# Fitting a small helical binder to an enterococcal DUF1071 protein

A tryptophan, with its broad ring and an NH ready to donate a hydrogen bond, sits on a helix of our target, a DUF1071 domain-containing protein from Enterococcus. Facing this protein is a 66-residue minibinder.

The target: MAEKKQEFEVAENHIFNVLYQIDVKNVVEKKNNLTYLSWAWAWAEVCKRYPDATYKIERDEITKMPYLYDPQTGYMVFTQVTIKNQTHEMWLPVMDSANKAMKDSQYTYTVANWEYDPVKKKKVKNGETDRTVEAATMFDINKALMRCLVKNLAMFGLGCLC

The starting binder: GIDFSGYTLNELIAAFVEMAEGLPEESREKFFELIDEYMFKYDITEDDESLKSFAKAAKEFVEENQ

Predicted complex (target, then binder):
């Protein structure tokens, strides 16, 4: 039991150290002040070193869709990656560009408008602005899946500083 | 060109990422979108026809955008 646990822990550190050393600096893309790592590139680098690596996109047992959905909380995607004897799971909510949970229909929310009150010497609410969260499409689900897979690979050390 | 018969998904992705190095930047972005579309199809079907379609589409894209 103790020897098997120690062997398992050594294998985990080895994979992490191997993948952590891969330089991602020249392949990281930046768009709209956001940093992106292509999952296809990342997966190719894993496969060069671990050709038997696998990934899985988990499906709802009833709907067979590659996500779970709840009207209160929105969509969640789930992935797992296996390299040698180690499996890590990852999940990611499907969000819009403002980090709001997307749902199966559009909805609105309000944000307070704040202004400085020189008499009170503090910010006070002055009205509200409506914002819209669009309904998710399968394109949005796919983007979340790709990002979830990249985060899954970061658990193994690849691109973990991004 | 290259014959991808018998390639696993992992081998196909590795080969296609190497092929993408010769593409202009905007074509690479579209190529990754293509890979994503076919990966999604393969995750649904898990069959050899999906892999063959993937390999054919990727080859044609690179040939048309070099």

That tryptophan is the target's Trp43. Every structure and binding outcome here is a computed prediction, with no measurement behind it. A script chooses the mutations, and each mutant is made from and compared with the incumbent, the best design so far. We begin with a binder whose placement on the target is uncertain.

## 1. V17A+D43S

We shorten Val17 in the binder's first helix and remove the charge of Asp43 in its second. Neither has contacts we can trust. Predicted affinity hardly moves, placement stays uncertain, and the starting design remains the incumbent.

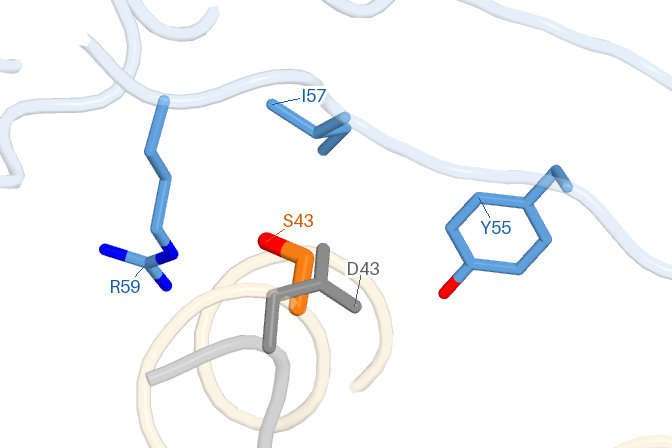
D43S is shown with the old side chain gray, the new one orange, and target Tyr55, Ile57 and Arg59 blue. These views use one predicted model apiece and draw its polar contacts as dashes; the description keeps to bonds found in a majority of the models.

## 2. E18I

Binder Glu18, in the first helix with no established partner, becomes a nonpolar isoleucine. Predicted affinity falls. Without a reliable complex, we have no contacts to explain why.

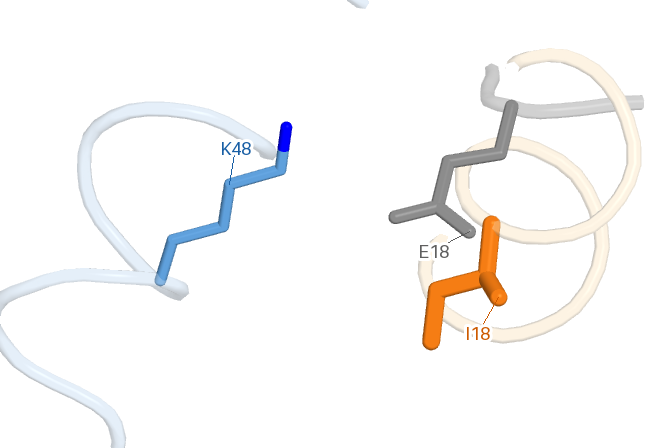
E18I appears beside target Lys48.

## 3. N10V

Early in the same helix, Asn10, its partners also unknown, trades its amide for valine's methyl groups. The result is a fall in predicted affinity. Lost hydrogen bonding could be responsible, but the docking is too doubtful to tell.

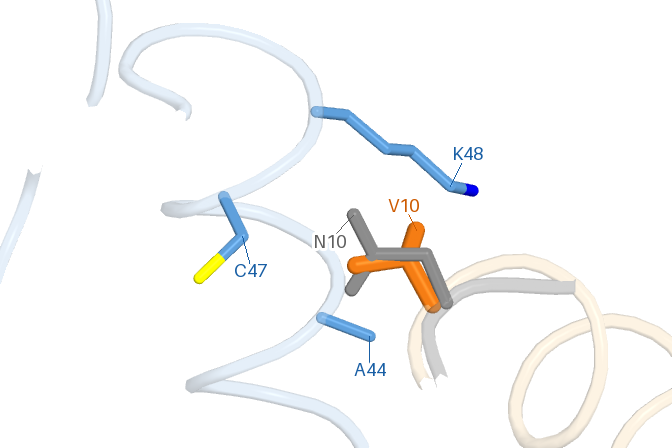
N10V is shown near target Ala44, Cys47 and Lys48, with the old binder laid onto the new pose.

## 4. E29D

Binder Glu29, in the second helix and without dependable contacts, loses a methylene but keeps its charge. Predicted affinity holds about level, the binder still fails to settle, and we keep the glutamate.

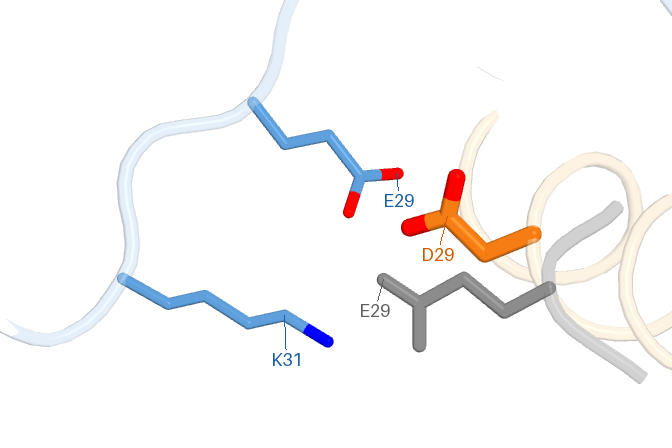
E29D appears with the target's own Glu29 and Lys31.

## 5. N10D+D43E

Now binder Asn10 gains a negative charge while Asp43 grows longer; we cannot yet say what either touches. Down goes predicted affinity. The complex remains unresolved, and either mutation could be the cause.

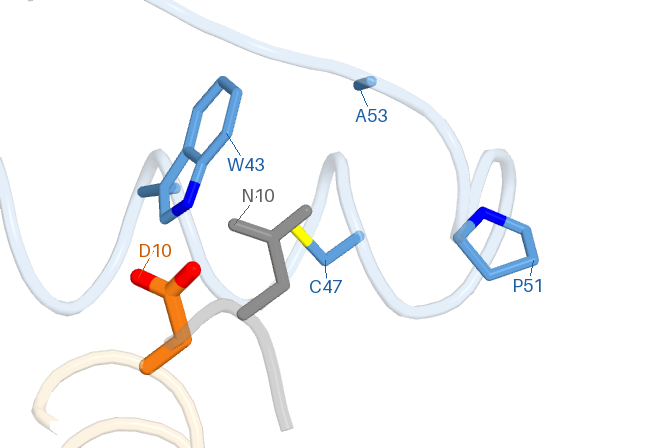
N10D is shown among target Trp43, Cys47, Pro51 and Ala53.

## 6. N10T+I44Y

Threonine replaces binder Asn10, and tyrosine replaces Ile44 at the end of the second helix, again with no known partners. Predicted affinity falls. A branched residue or a bulky ring might fit poorly, but no trustworthy structure tests either idea.

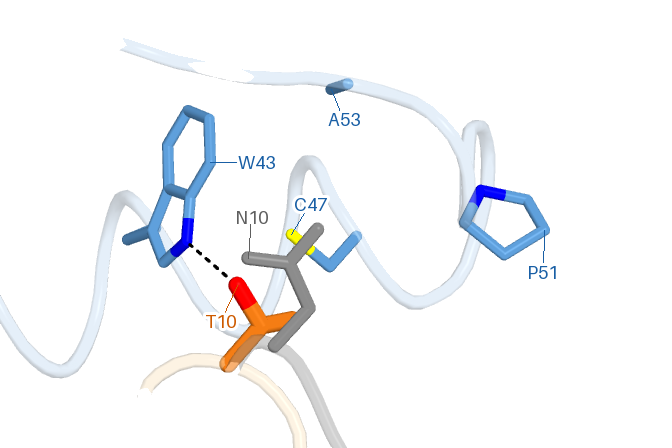
N10T is drawn with target Trp43, Cys47, Pro51 and Ala53.

## 7. N10D+I35T

Aspartate returns at binder position 10, while Ile35 in the second helix becomes a smaller, more polar threonine. Their original contacts are undetermined. This pair lowers predicted affinity, with placement still unclear. Every mutant lacking Asn10 has lost ground, which hints that its amide is useful.

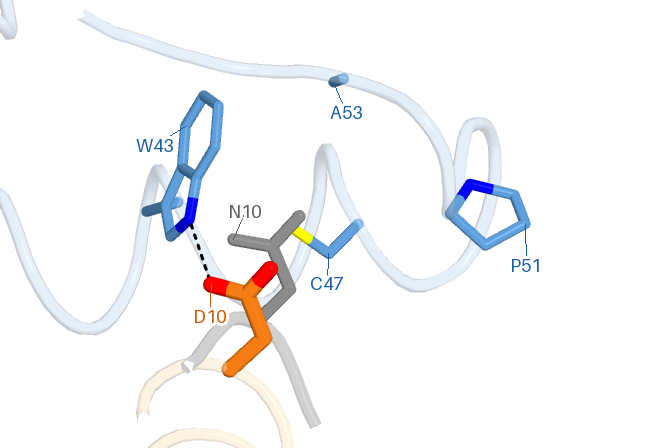
Target Trp43, Cys47, Pro51 and Ala53 accompany N10D.

## 8. I13W+V17Y

Binder Ile13 and Val17, a turn apart on the first helix and not yet located on the target, both become large aromatics. We see predicted affinity fall. Crowding is plausible, though no credible complex emerges to show it.

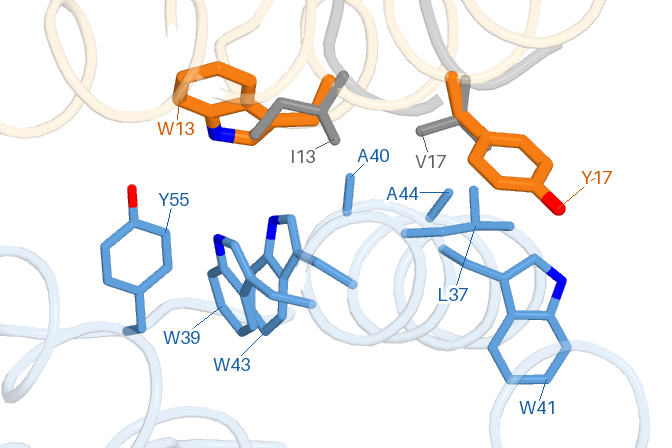
I13W+V17Y is shown with target residues including Trp39, Trp41, Trp43 and Tyr55.

## 9. E29Q

Binder Glu29, still without an assigned partner, keeps its length and loses its charge. Predicted affinity is essentially unchanged. In this poorly placed binder the charge seems to matter little, and the incumbent stays.

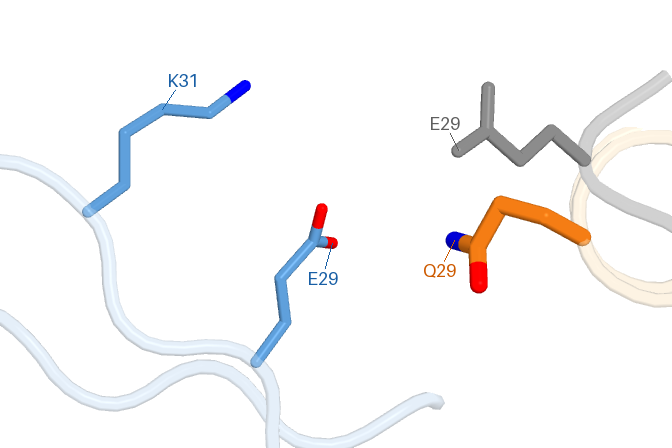
E29Q appears near target Glu29 and Lys31.

## 10. D43L

Binder Asp43, whose neighbours on the target remain uncertain, becomes leucine, similar in shape but hydrophobic. Predicted affinity drops. The docking is again unreliable and offers no explanation.

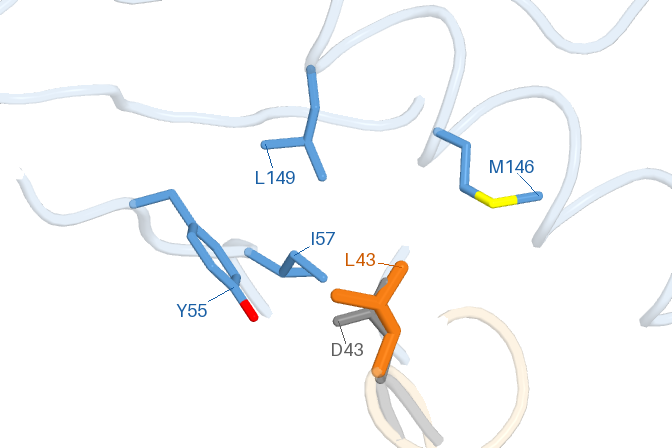
D43L is shown with target Tyr55, Ile57, Met146 and Leu149, the old binder superimposed on the new pose.

## 11. A14V

Binder Ala14, in the first helix with no defined contacts, gains two methyl groups. Predicted affinity rises sharply, and this mutant becomes the incumbent.

We now have a well-defined complex, with Val14 resting against target Ala44, Cys47 and Lys48. Because the mutation comes alone, it earns the credit. Valine probably fills a shallow space that alanine cannot, bounded by small target side chains and the hydrocarbon stem of the lysine.

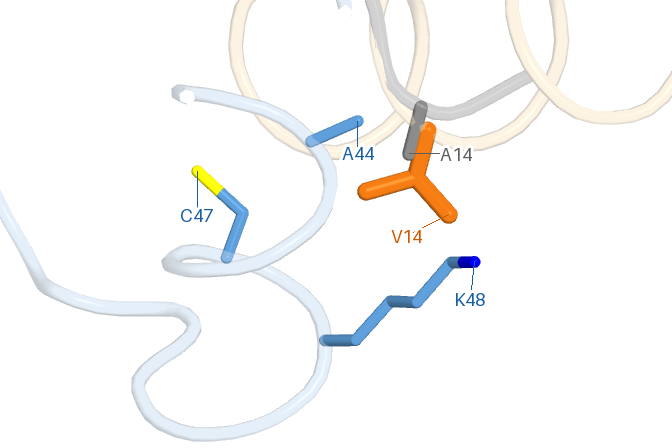
A14V is drawn with target Ala44, Cys47 and Lys48.

## 12. I13V+F32L

Two hydrophobic binder residues shrink. Ile13 lies against target Trp43 and Ala44, and Phe32, in the second helix, against target Ala40 and Trp41. Predicted affinity rises, so both mutations carry forward.

Val13 keeps the same partners, while Leu32 only grazes target Ser38 and Ala40. Elsewhere, binder Phe40 reaches target Ile57. Less bulk may let the helices seat better, though we cannot divide the credit.

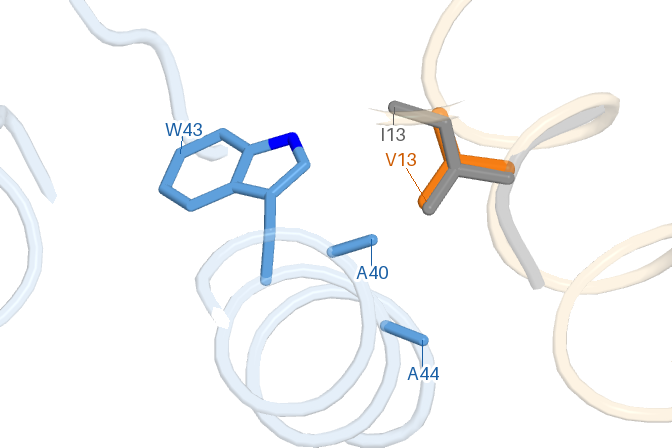
I13V appears with target Ala40, Trp43 and Ala44.

## 13. F40Y

Binder Phe40, in the second helix, touches target Ile57 and Leu145, and here it gains a hydroxyl. Predicted affinity stays about where it is, as does the incumbent.

Tyr40 retains those partners and also contacts target Asn142, forming a hydrogen bond. That bond may merely repay the cost of taking the hydroxyl out of water.

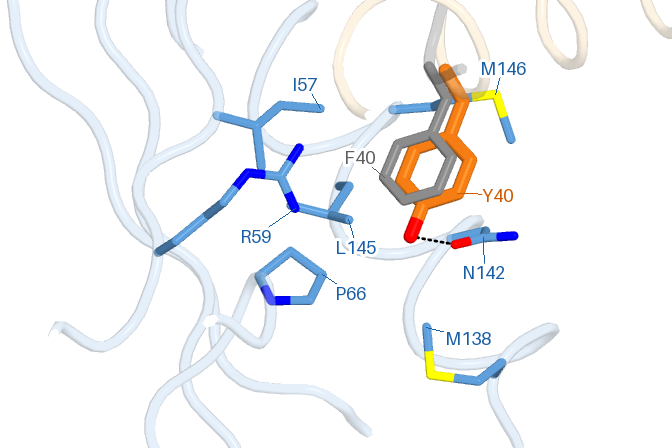
F40Y is shown with target residues including Ile57, Asn142 and Leu145.

## 14. V13A+F40W

Binder Val13, against target Trp43 and Ala44, gets smaller, while Phe40, against target Ile57 and Leu145, gets larger. Predicted affinity falls steeply.

Ala13 scarcely reaches its partners. Trp40 leaves Ile57 and meets target Met138, Asn142 and Leu145, hydrogen bonding to Asn142. Binder positions 43 and 44 gain hydrogen bonds around target Tyr55 and Arg59. Meanwhile, binder Glu29 loses its salt bridge to target Lys31, binder Asp36 leaves target Trp39, and the backbone of binder Met39 loses its hydrogen bond to Tyr55. The second helix seems to shift, and either mutation could drive that.

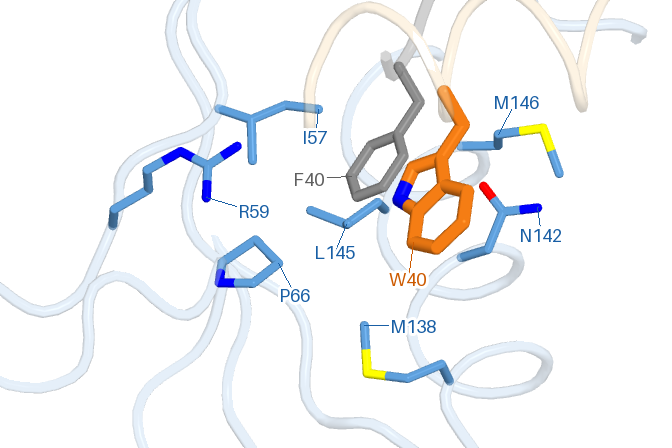
F40W appears among target residues including Ile57, Met138, Asn142 and Leu145.

## 15. I35Q

Binder Ile35, which leans on target Ala40, becomes a polar glutamine. The fall in predicted affinity is large.

Gln35 still touches Ala40, but the rest of the second helix shows the same gains and losses as in the previous mutant. Alanine's methyl offers an amide no hydrogen bond, so this spot probably needs a hydrophobic residue to keep the helix seated. Notice that a contact can survive while its chemistry deteriorates.

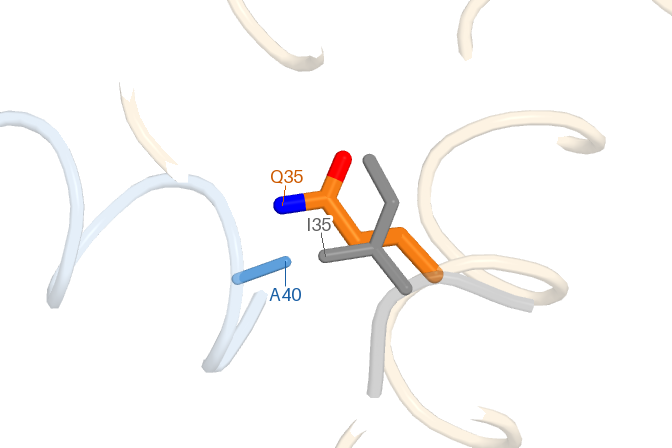
I35Q is drawn beside target Ala40.

## 16. V14N+E29F

Binder Val14, against target Ala44, Cys47 and Lys48, becomes asparagine. Binder Glu29, salt bridged to target Lys31 but near the like-charged target Glu29, becomes phenylalanine. Together they send predicted affinity far down.

Phe29 finds target Val27, Val28 and Glu29, but Asn14 only brushes Ala44 and Cys47. Binder Asn10 loses its hydrogen bond to the target's Pro51 backbone, and binder Val13 and Asp36 part from target Trp43 and Trp39, respectively. Binder Glu21 and Glu33 also approach target glutamates. Given what A14V does alone, losing valine is the likelier cause, although this pair cannot prove it.

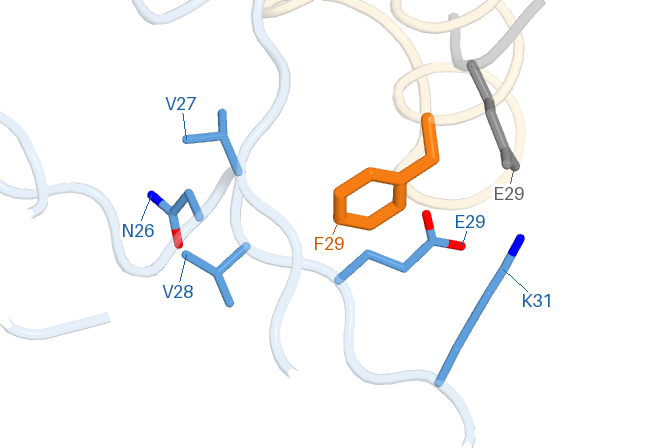
E29F is shown with target Asn26, Val27, Val28, Glu29 and Lys31.

## 17. D43M+I44A

Binder Asp43 touches target Tyr55 and Ile57 and forms a salt bridge with target Arg59, which binder Ile44 also contacts. They become methionine and alanine. Predicted affinity falls.

Met43 keeps only Tyr55, Ala44 hardly reaches Arg59, and binder Asp36 loses target Trp39. The end of the helix appears to give up both packing and a charge pair, with nothing in return.

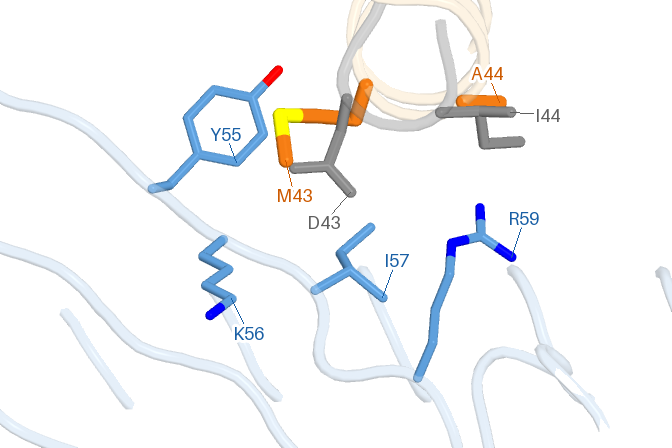
D43M+I44A appears with target Tyr55, Lys56, Ile57 and Arg59.

## 18. D43S+I44L

The same binder residues, Asp43 against target Tyr55, Ile57 and Arg59, and Ile44 against Arg59, now become serine and leucine. Predicted affinity rises, giving us a new incumbent.

Ser43 keeps Tyr55 and Ile57. Leu44 reaches target Pro66, and its backbone hydrogen bonds to Arg59. The salt bridges to target Arg59 and Lys31 both disappear, so neither looks essential. A small residue beside a sizeable hydrophobic one may fit this strand and loop better, but the credit belongs to the pair.

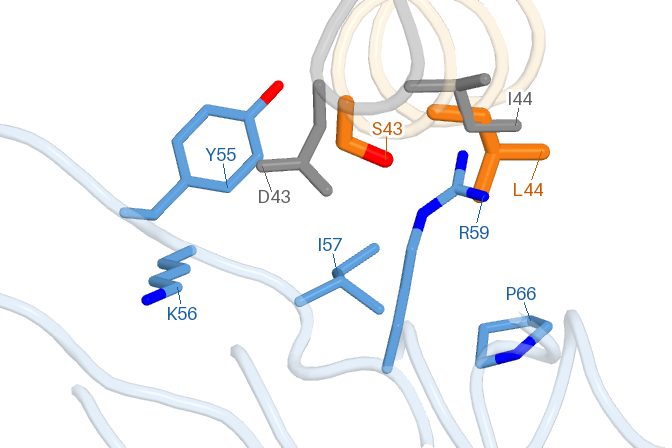
D43S+I44L is shown with target Tyr55, Lys56, Ile57, Arg59 and Pro66.

## 19. L9Y+D47S

Binder Leu9, in the first helix and touching target Tyr55, becomes tyrosine. Asp47, in a binder loop with no lasting target contact, becomes serine. There is little change in predicted affinity, and neither mutation is kept.

Tyr9 lies against Tyr55 and hydrogen bonds to it, and binder Ser43 gains a bond to it too, while Ser47 stays unengaged. However, binder Met39 loses both its packing and its backbone bond there. Gains and losses around this one tyrosine may simply cancel.

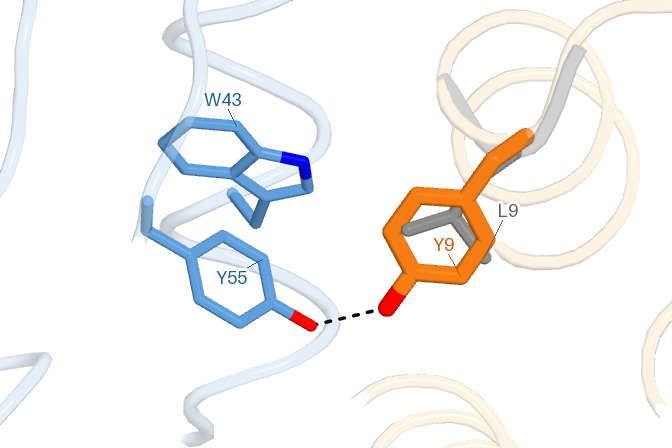
L9Y is drawn with target Trp43 and Tyr55.

## What this target wants

The best design overall is mutant 18, carrying I13V+A14V+F32L+D43S+I44L. Its predicted affinity is far above that of the start, and its interface is modelled with confidence.

Its sequence: GIDFSGYTLNELVVAFVEMAEGLPEESREKFLELIDEYMFKYSLTEDDESLKSFAKAAKEFVEENQ

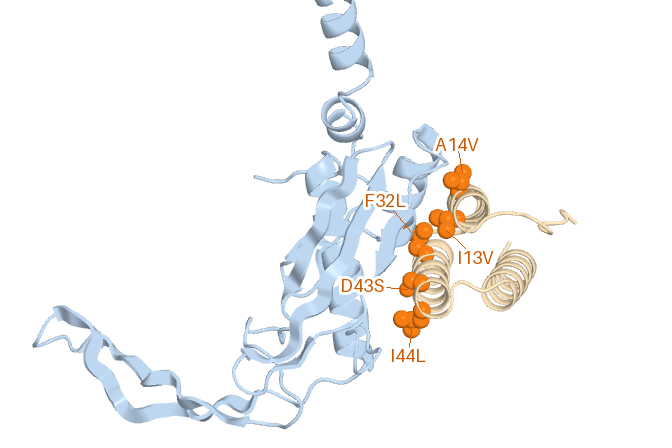
The whole final complex is shown with the target pale blue, the binder pale orange, and side chains that differ from the start as orange spheres.

On the binder's first helix, the predictions favor compact hydrophobic residues along the target helix bearing Trp43. The clearest case is Val14, against target Cys47 and Lys48. Binder Val13 covers target Trp43 and Ala44, and binder Val17 meets target Ala40, Trp41 and Ala44. They also favor keeping binder Asn10, which hydrogen bonds to Trp43 and to the backbone of target Pro51 and Ala53, although its replacements are tested only in poorly placed binders.

On the second helix, they favor hydrophobic Ile35 against target Ala40, and phenylalanine or tyrosine at position 40 against target Ile57, Asn142 and Leu145. The small Ser43 and larger Leu44 together span target Tyr55, Ile57, Arg59 and Pro66. Binder Asp36 bonds to the target's Ala40 backbone and binder Met39 nestles among target Trp39, Trp43 and Tyr55, though neither is varied here.

The predictions argue against polar residues at binder position 35 and probably 14. With less certainty, since the mutations come in pairs, they discourage large aromatics at 13 and 17, tryptophan at 40, and alanine at 13 or 44. Extra hydrogen bonds bring no dependable gain in predicted affinity; what the models favor most is a close fit of moderately sized nonpolar side chains.